User: The target is a SnoaL-like domain-containing protein from Zymoseptoria.

Target sequence: MSKSKASPPQGKTSKVDEPGTSPPSPDISTEELTAMLIKIGHAGMKALNNRDWNGRDDDQNFHKLLSPEFRVRFWNNPKGLSMAENAKWMREFVLEKYPEHRVEVIQVTPKVFEKEGTAVMYTECDEHNAPPGVVTRVIYEFKWRKEEDGWRCFHMSSMRAFQ

Starting minibinder: SRIKLITVKEIEKILDEDKYDDFYLSDISNSALVTIKGDKVTILIQNDEDPEKDKEVEIEKSELKEYLKKFDDFLVILLE

Predicted structure:
Amino acid sequence: MSKSKASPPQGKTSKVDEPGTSPPSPDISTEELTAMLIKIGHAGMKALNNRDWNGRDDDQNFHKLLSPEFRVRFWNNPKGLSMAENAKWMREFVLEKYPEHRVEVIQVTPKVFEKEGTAVMYTECDEHNAPPGVVTRVIYEFKWRKEEDGWRCFHMSSMRAFQ
Amino acid sequence: SRIKLITVKEIEKILDEDKYDDFYLSDISNSALVTIKGDKVTILIQNDEDPEKDKEVEIEKSELKEYLKKFDDFLVILLE
């Protein structure tokens, strides 16, 4: 078994089902935050599929949800990437080569640690057509923390899909 | 597959069932991949912020339950 980055991590949110574009309130209940994280996990992959690199649609909401110190770590890459570096890599090395690439969300599984002021969110996905006709199961991990102005994502990584 | 989130105490109770070859551990600062192959277990630990703190540990499978106590407060991520 080996570590694999079948696709770069993505972090996108949907505007359609959320009031405003602000980070979730630091006073949000655990139940409400859990529901919002599920929506955020789905919306982030939708934005990738729509190629929304500039945050004009759902991707804009996720960019506003990132900590200034946000990093992407892949298990097979010893160097963390900024969101901008990750997006550039994804565009140049995956999406230009595989224009039919898309990500299908299977399940979003958040867990809020209310006492700690932290949360994790796992998005289980099928990555399609990188290369054409191939489907790869990938799990992304997003780590969230309560910051002064709201909940923000500060870490993203991919986990190897088990088969 | 389905993601299941459990505690370290819970995974310790079911390790002898040999149902899982891999699982992940996670807390606020670290993620780890536990891989079981025969009598050997590899534990890859990644610090979210500082790659210089990453490490790889290899232990005997019989040592795994005791070793997992180092991760007592971690979340366990299983795929079923």

The structures and binding effects discussed here, however plausible, are computed rather than measured.

Is there any binding benefit from D48E?

Reply: None, it's a predicted liability. In this binder loop, either acid forms a salt bridge with target K143 and a hydrogen bond with target H155. The longer glutamate, however, brings its charge near target E141, and that repulsion may explain the loss.

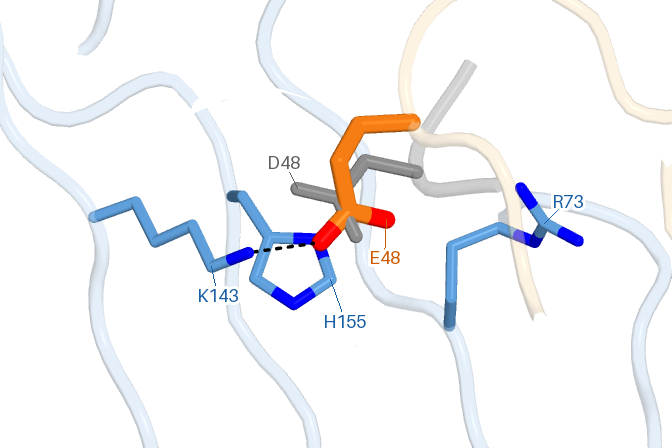
D48E beside target R73, K143 and H155, with the old side chain gray, the new one orange and target residues blue. Throughout, dashed lines are the polar contacts of just the one model drawn; some don't hold up in repeat predictions, and the text doesn't count them.

User: Is N47W worth synthesizing for tighter binding?

Reply: No, it's predicted to bind far worse. This strand 4 position hydrogen-bonds to target R73 through its backbone, as tryptophan still does. Nearby, binder S31 and Q46 lose hydrogen bonds to target K143 and R73, though Q46 gains one to target F74. The damage may be indirect.

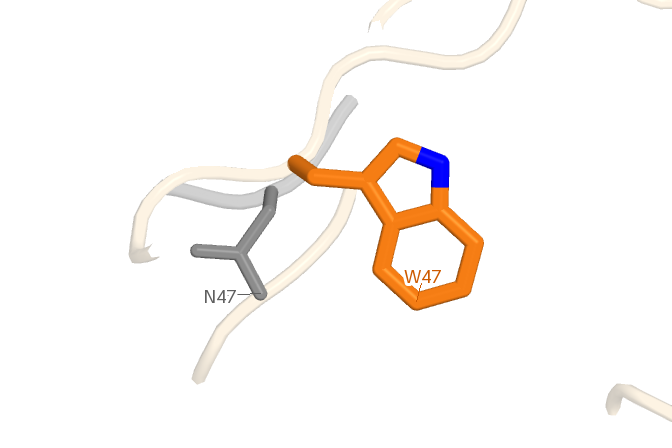
N47W, with no target residue close enough to draw.

User: Give me a call on I77R: keep, cut or indifferent?

Reply: Cut; predicted binding worsens sharply. Binder I77, on strand 6, rests against target Y122, and with arginine the binder cannot be placed reliably. A long, charged side chain probably suits this hydrophobic contact poorly.

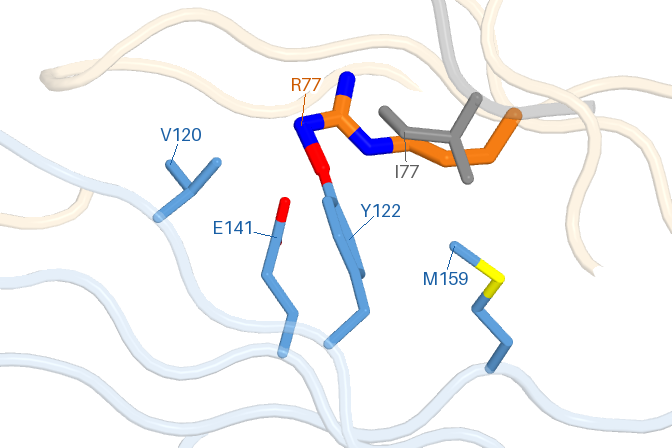
I77R with target V120, Y122, E141 and M159.

User: Is S31N with L33M an upgrade over the best design so far?

Reply: Yes, a predicted upgrade, and both carry forward. On binder strand 3, N31 preserves serine's contact with target W75 and its hydrogen bonds to target E141 and K143. Where leucine touches target F162, the flexible M33 also reaches W75. Bridging those rings may help, but this step cannot separate the two substitutions.

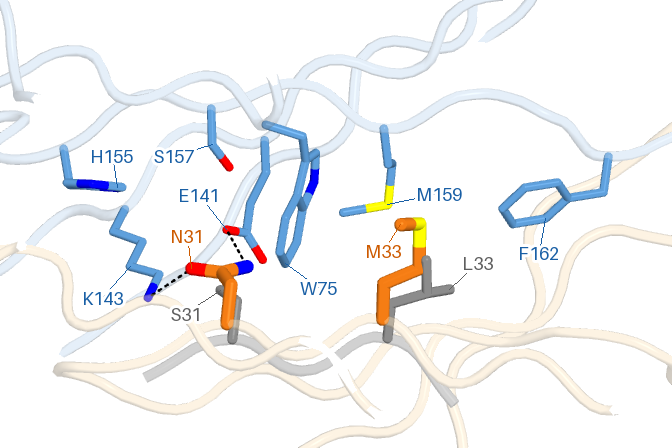
S31N and L33M with target W75, E141, K143 and F162.

User: Would ordering L5F give me a better binder?

Reply: No, the prediction is an equivalent binder, so L5 stays. On strand 1, phenylalanine adds target T109 and P110 to leucine's contacts with K111 and Y122. Meanwhile binder N31 and M33 lose touch with target W75, perhaps cancelling the gain.

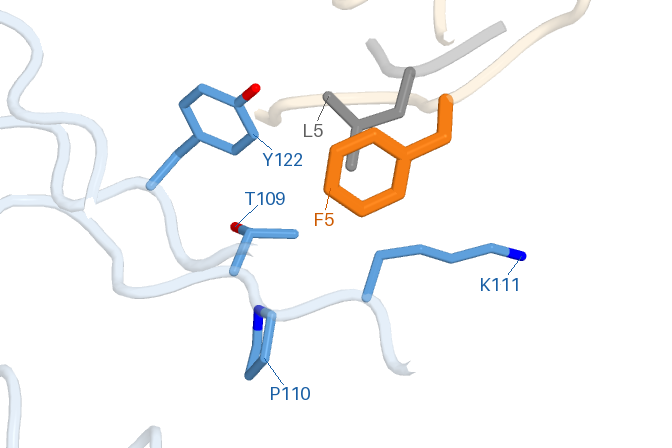
L5F with target T109, P110, K111 and Y122.

User: If we make L79W, do we lose affinity?

Reply: No, modelled affinity holds, but without a gain L79 stays. This strand 6 leucine meets target I139 and A161, while tryptophan retains only I139. The extra bulk seems to add nothing useful.

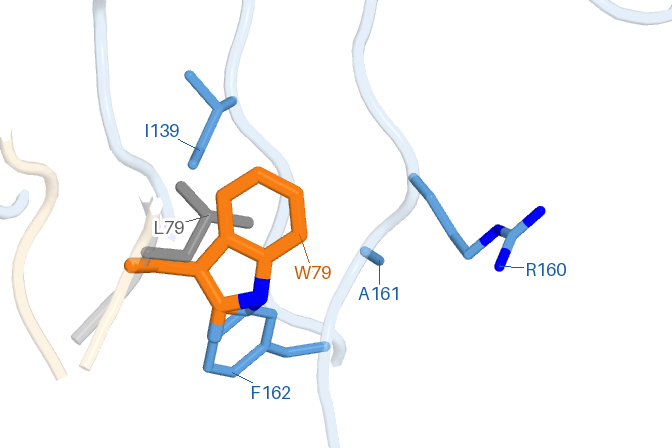
L79W with target I139, R160, A161 and F162.

User: Does D48T bring any binding benefit?

Reply: Yes, a predicted benefit, so it joins the best design so far. Threonine gives up the salt bridge to target K143 and the hydrogen bond to H155, yet nestles against both residues. Binder Q46 also gains a hydrogen bond to the backbone of target F74. Given the glutamate result, a compact, neutral residue may suit this spot near target E141 better than an acid.

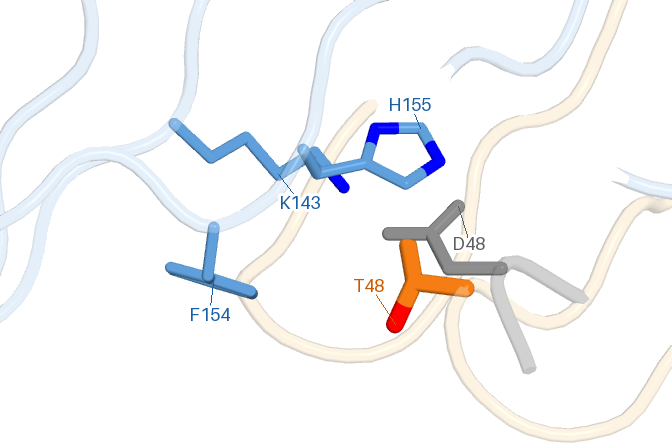
D48T with target K143, F154 and H155.

User: Is the variant with Q46S and P51V worth making?

Reply: No, it's expected to bind worse. In the binder loop, V51 sits closer to target R73 and P78 than proline does. But on strand 4, the short S46 only grazes target R73 and W75 and loses glutamine's bond to F74. That lost reach may outweigh the gain, though neither substitution is tested alone.

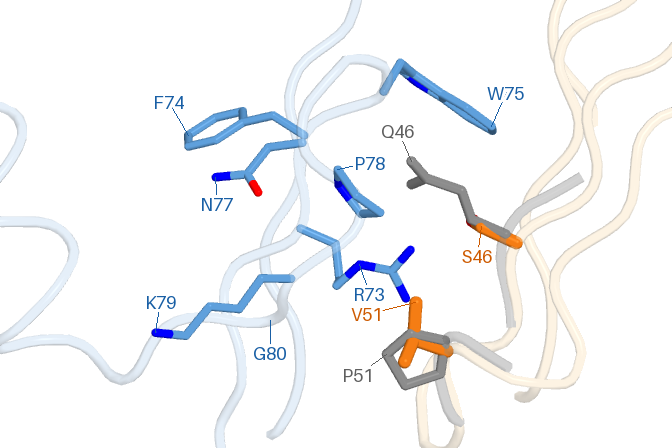
Q46S and P51V with target R73, F74, W75 and P78.

User: R2E with A32L: keep, cut or indifferent?

Reply: Cut; computed binding is far worse. Binder R2, in a loop, lies near the like-charged target R137, but glutamate finds no lasting contact in its place. On strand 3, position 32 only brushes target W75 as either alanine or leucine. These contacts don't explain so large a drop.

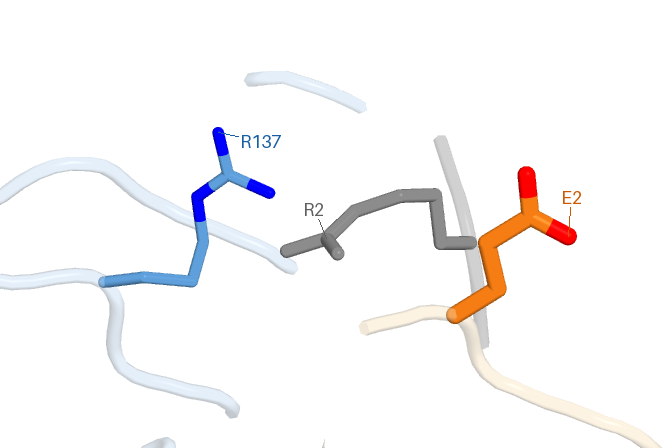
R2E with target R137.

User: Are N30D and M33F together an upgrade?

Reply: No, a predicted downgrade. On binder strand 3, D30 loses asparagine's backbone hydrogen bond to target K143. F33 keeps methionine's contact with target W75 and adds M159, but binder Y24 and N31 both lose W75. Either substitution could be responsible.

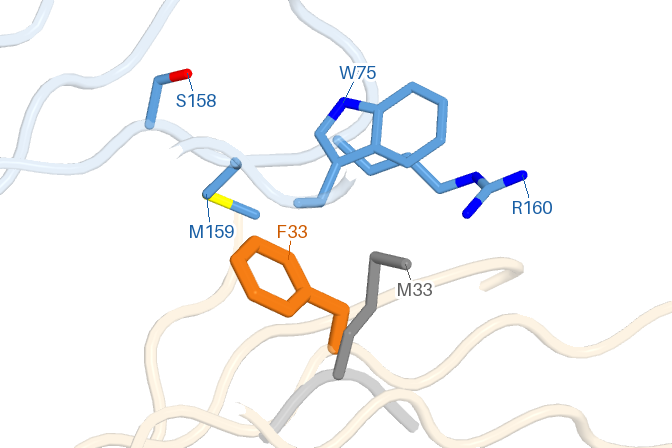
M33F with target W75, S158, M159 and R160.

User: Would D22G give me a better binder than I have now?

Reply: Yes, a better one by prediction, and it carries forward. Glycine on strand 2 sacrifices a salt bridge to target R160 and hardly reaches the target itself. However, binder Y24, M33 and T35 all gain contact with target F162, so removing the side chain may let that ring settle against the binder.

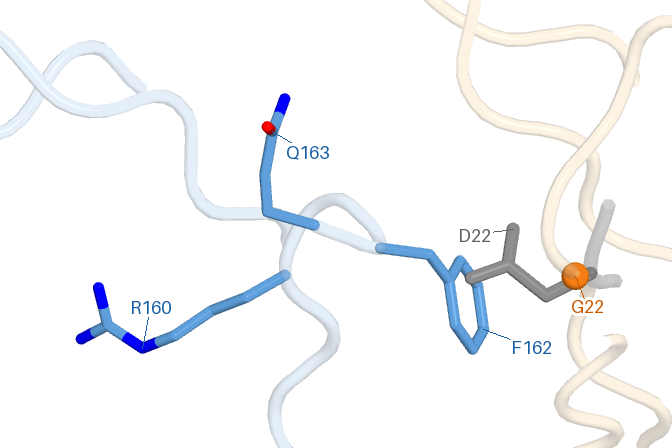
D22G with target R160, F162 and Q163.

User: Do we lose affinity with F23V and I77H?

Reply: Yes, predicted affinity falls steeply. Binder position 23, on strand 2, only skims target F162 either way, while H77 loses isoleucine's contacts with target Y122 and M159. As with arginine, a polar replacement seems unsuitable there, although F23V may contribute.

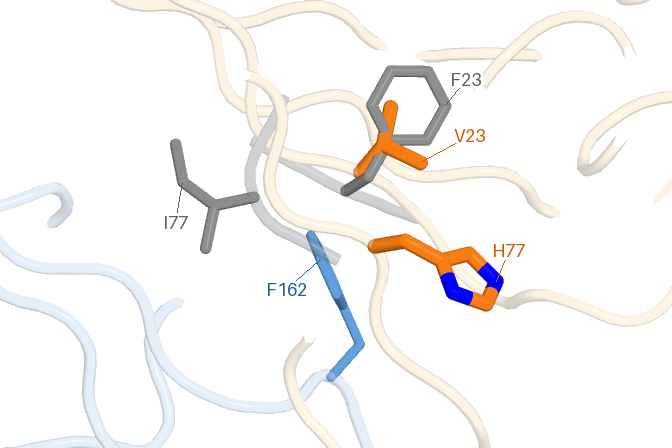
I77H and F23V with target F162, the old binder laid onto the new pose.

User: Any binding benefit from I28F?

Reply: No benefit and no harm are predicted, so I28 stays. Both side chains reach from a binder loop to target T118 and F154. The ring also meets target R145, apparently to little effect.

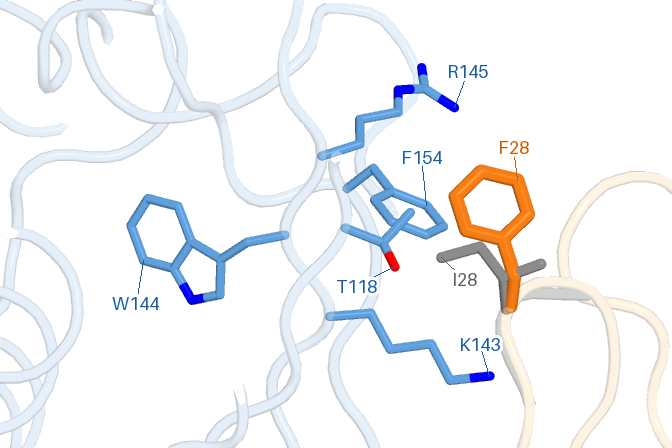
I28F with target T118, R145 and F154.

User: Is M33F alone worth synthesizing?

Reply: No, modelled binding is worse. Binder M33 spans target W75 and F162, whereas phenylalanine only grazes target S158 and M159. Binder Y24 and N31 again lose W75, and binder T35 loses F162. The rigid ring probably disrupts a cluster that methionine can bend to fit.

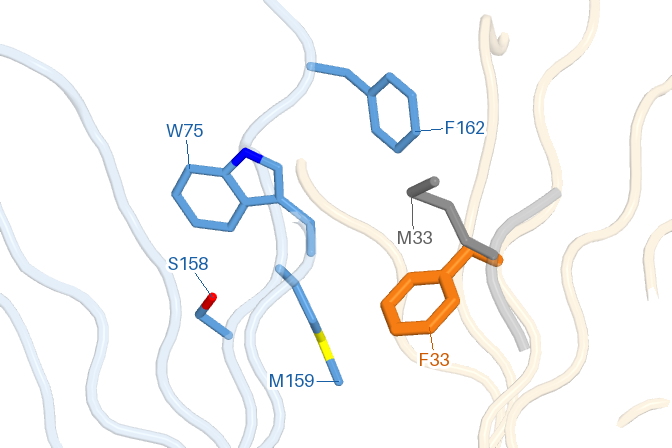
M33F with target W75, S158, M159 and F162.

User: What's your call on D27I with M33G?

Reply: Cut; predicted binding is much worse. Binder D27, on strand 2, makes a backbone hydrogen bond to target K143, and M33 bridges target W75 and F162. The variant has no dependable placement, so its contacts are unknown. Removing that bridge is a plausible cause, but D27I may matter too.

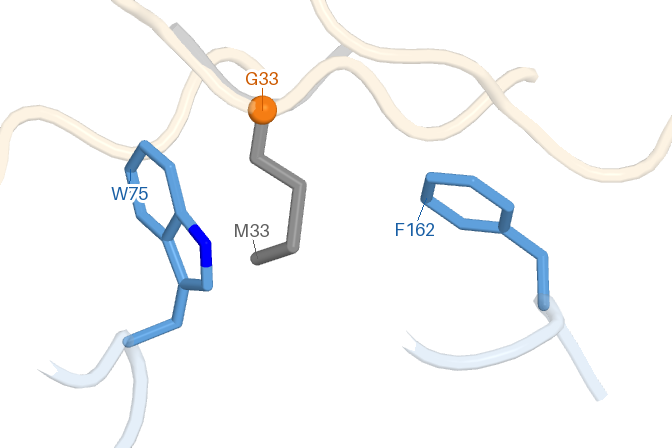
M33G with target W75 and F162, the variant laid onto the earlier design's pose.

User: Which design is best overall, and what does this target want?

Reply: The best carries D22G, S31N, L33M and D48T, and is predicted to bind far better than the start.

Its sequence: SRIKLITVKEIEKILDEDKYDGFYLSDISNNAMVTIKGDKVTILIQNTEDPEKDKEVEIEKSELKEYLKKFDDFLVILLE

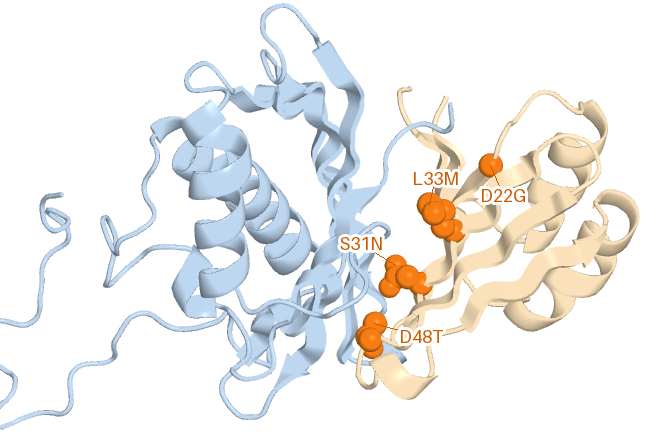
The final complex, with the target pale blue, the binder pale orange and side chains that differ from the start as orange spheres.

The predictions favor a close fit around target W75 and F162, supplied by binder Y24, a flexible M33, T35 and L44, with glycine at 22. They also favor hydrophobic side chains facing target Y122, where binder I77 sits with L5 and L75.

On the polar side, the favored design has binder S26 and N31 hydrogen-bonding to target E141, while N31 and the backbone at 27 and 30 engage target K143. Binder Q46 provides the reach to target R73, F74 and W75, and neutral threonine beats either acid at binder position 48.

In the binder, the predictions argue against polar replacements at 77, phenylalanine at 33 and tryptophan at 47, and show no gain from larger aromatics at 5, 28 or 79. Salt bridges need not be preserved at all costs, since two of the predicted improvements each give one up.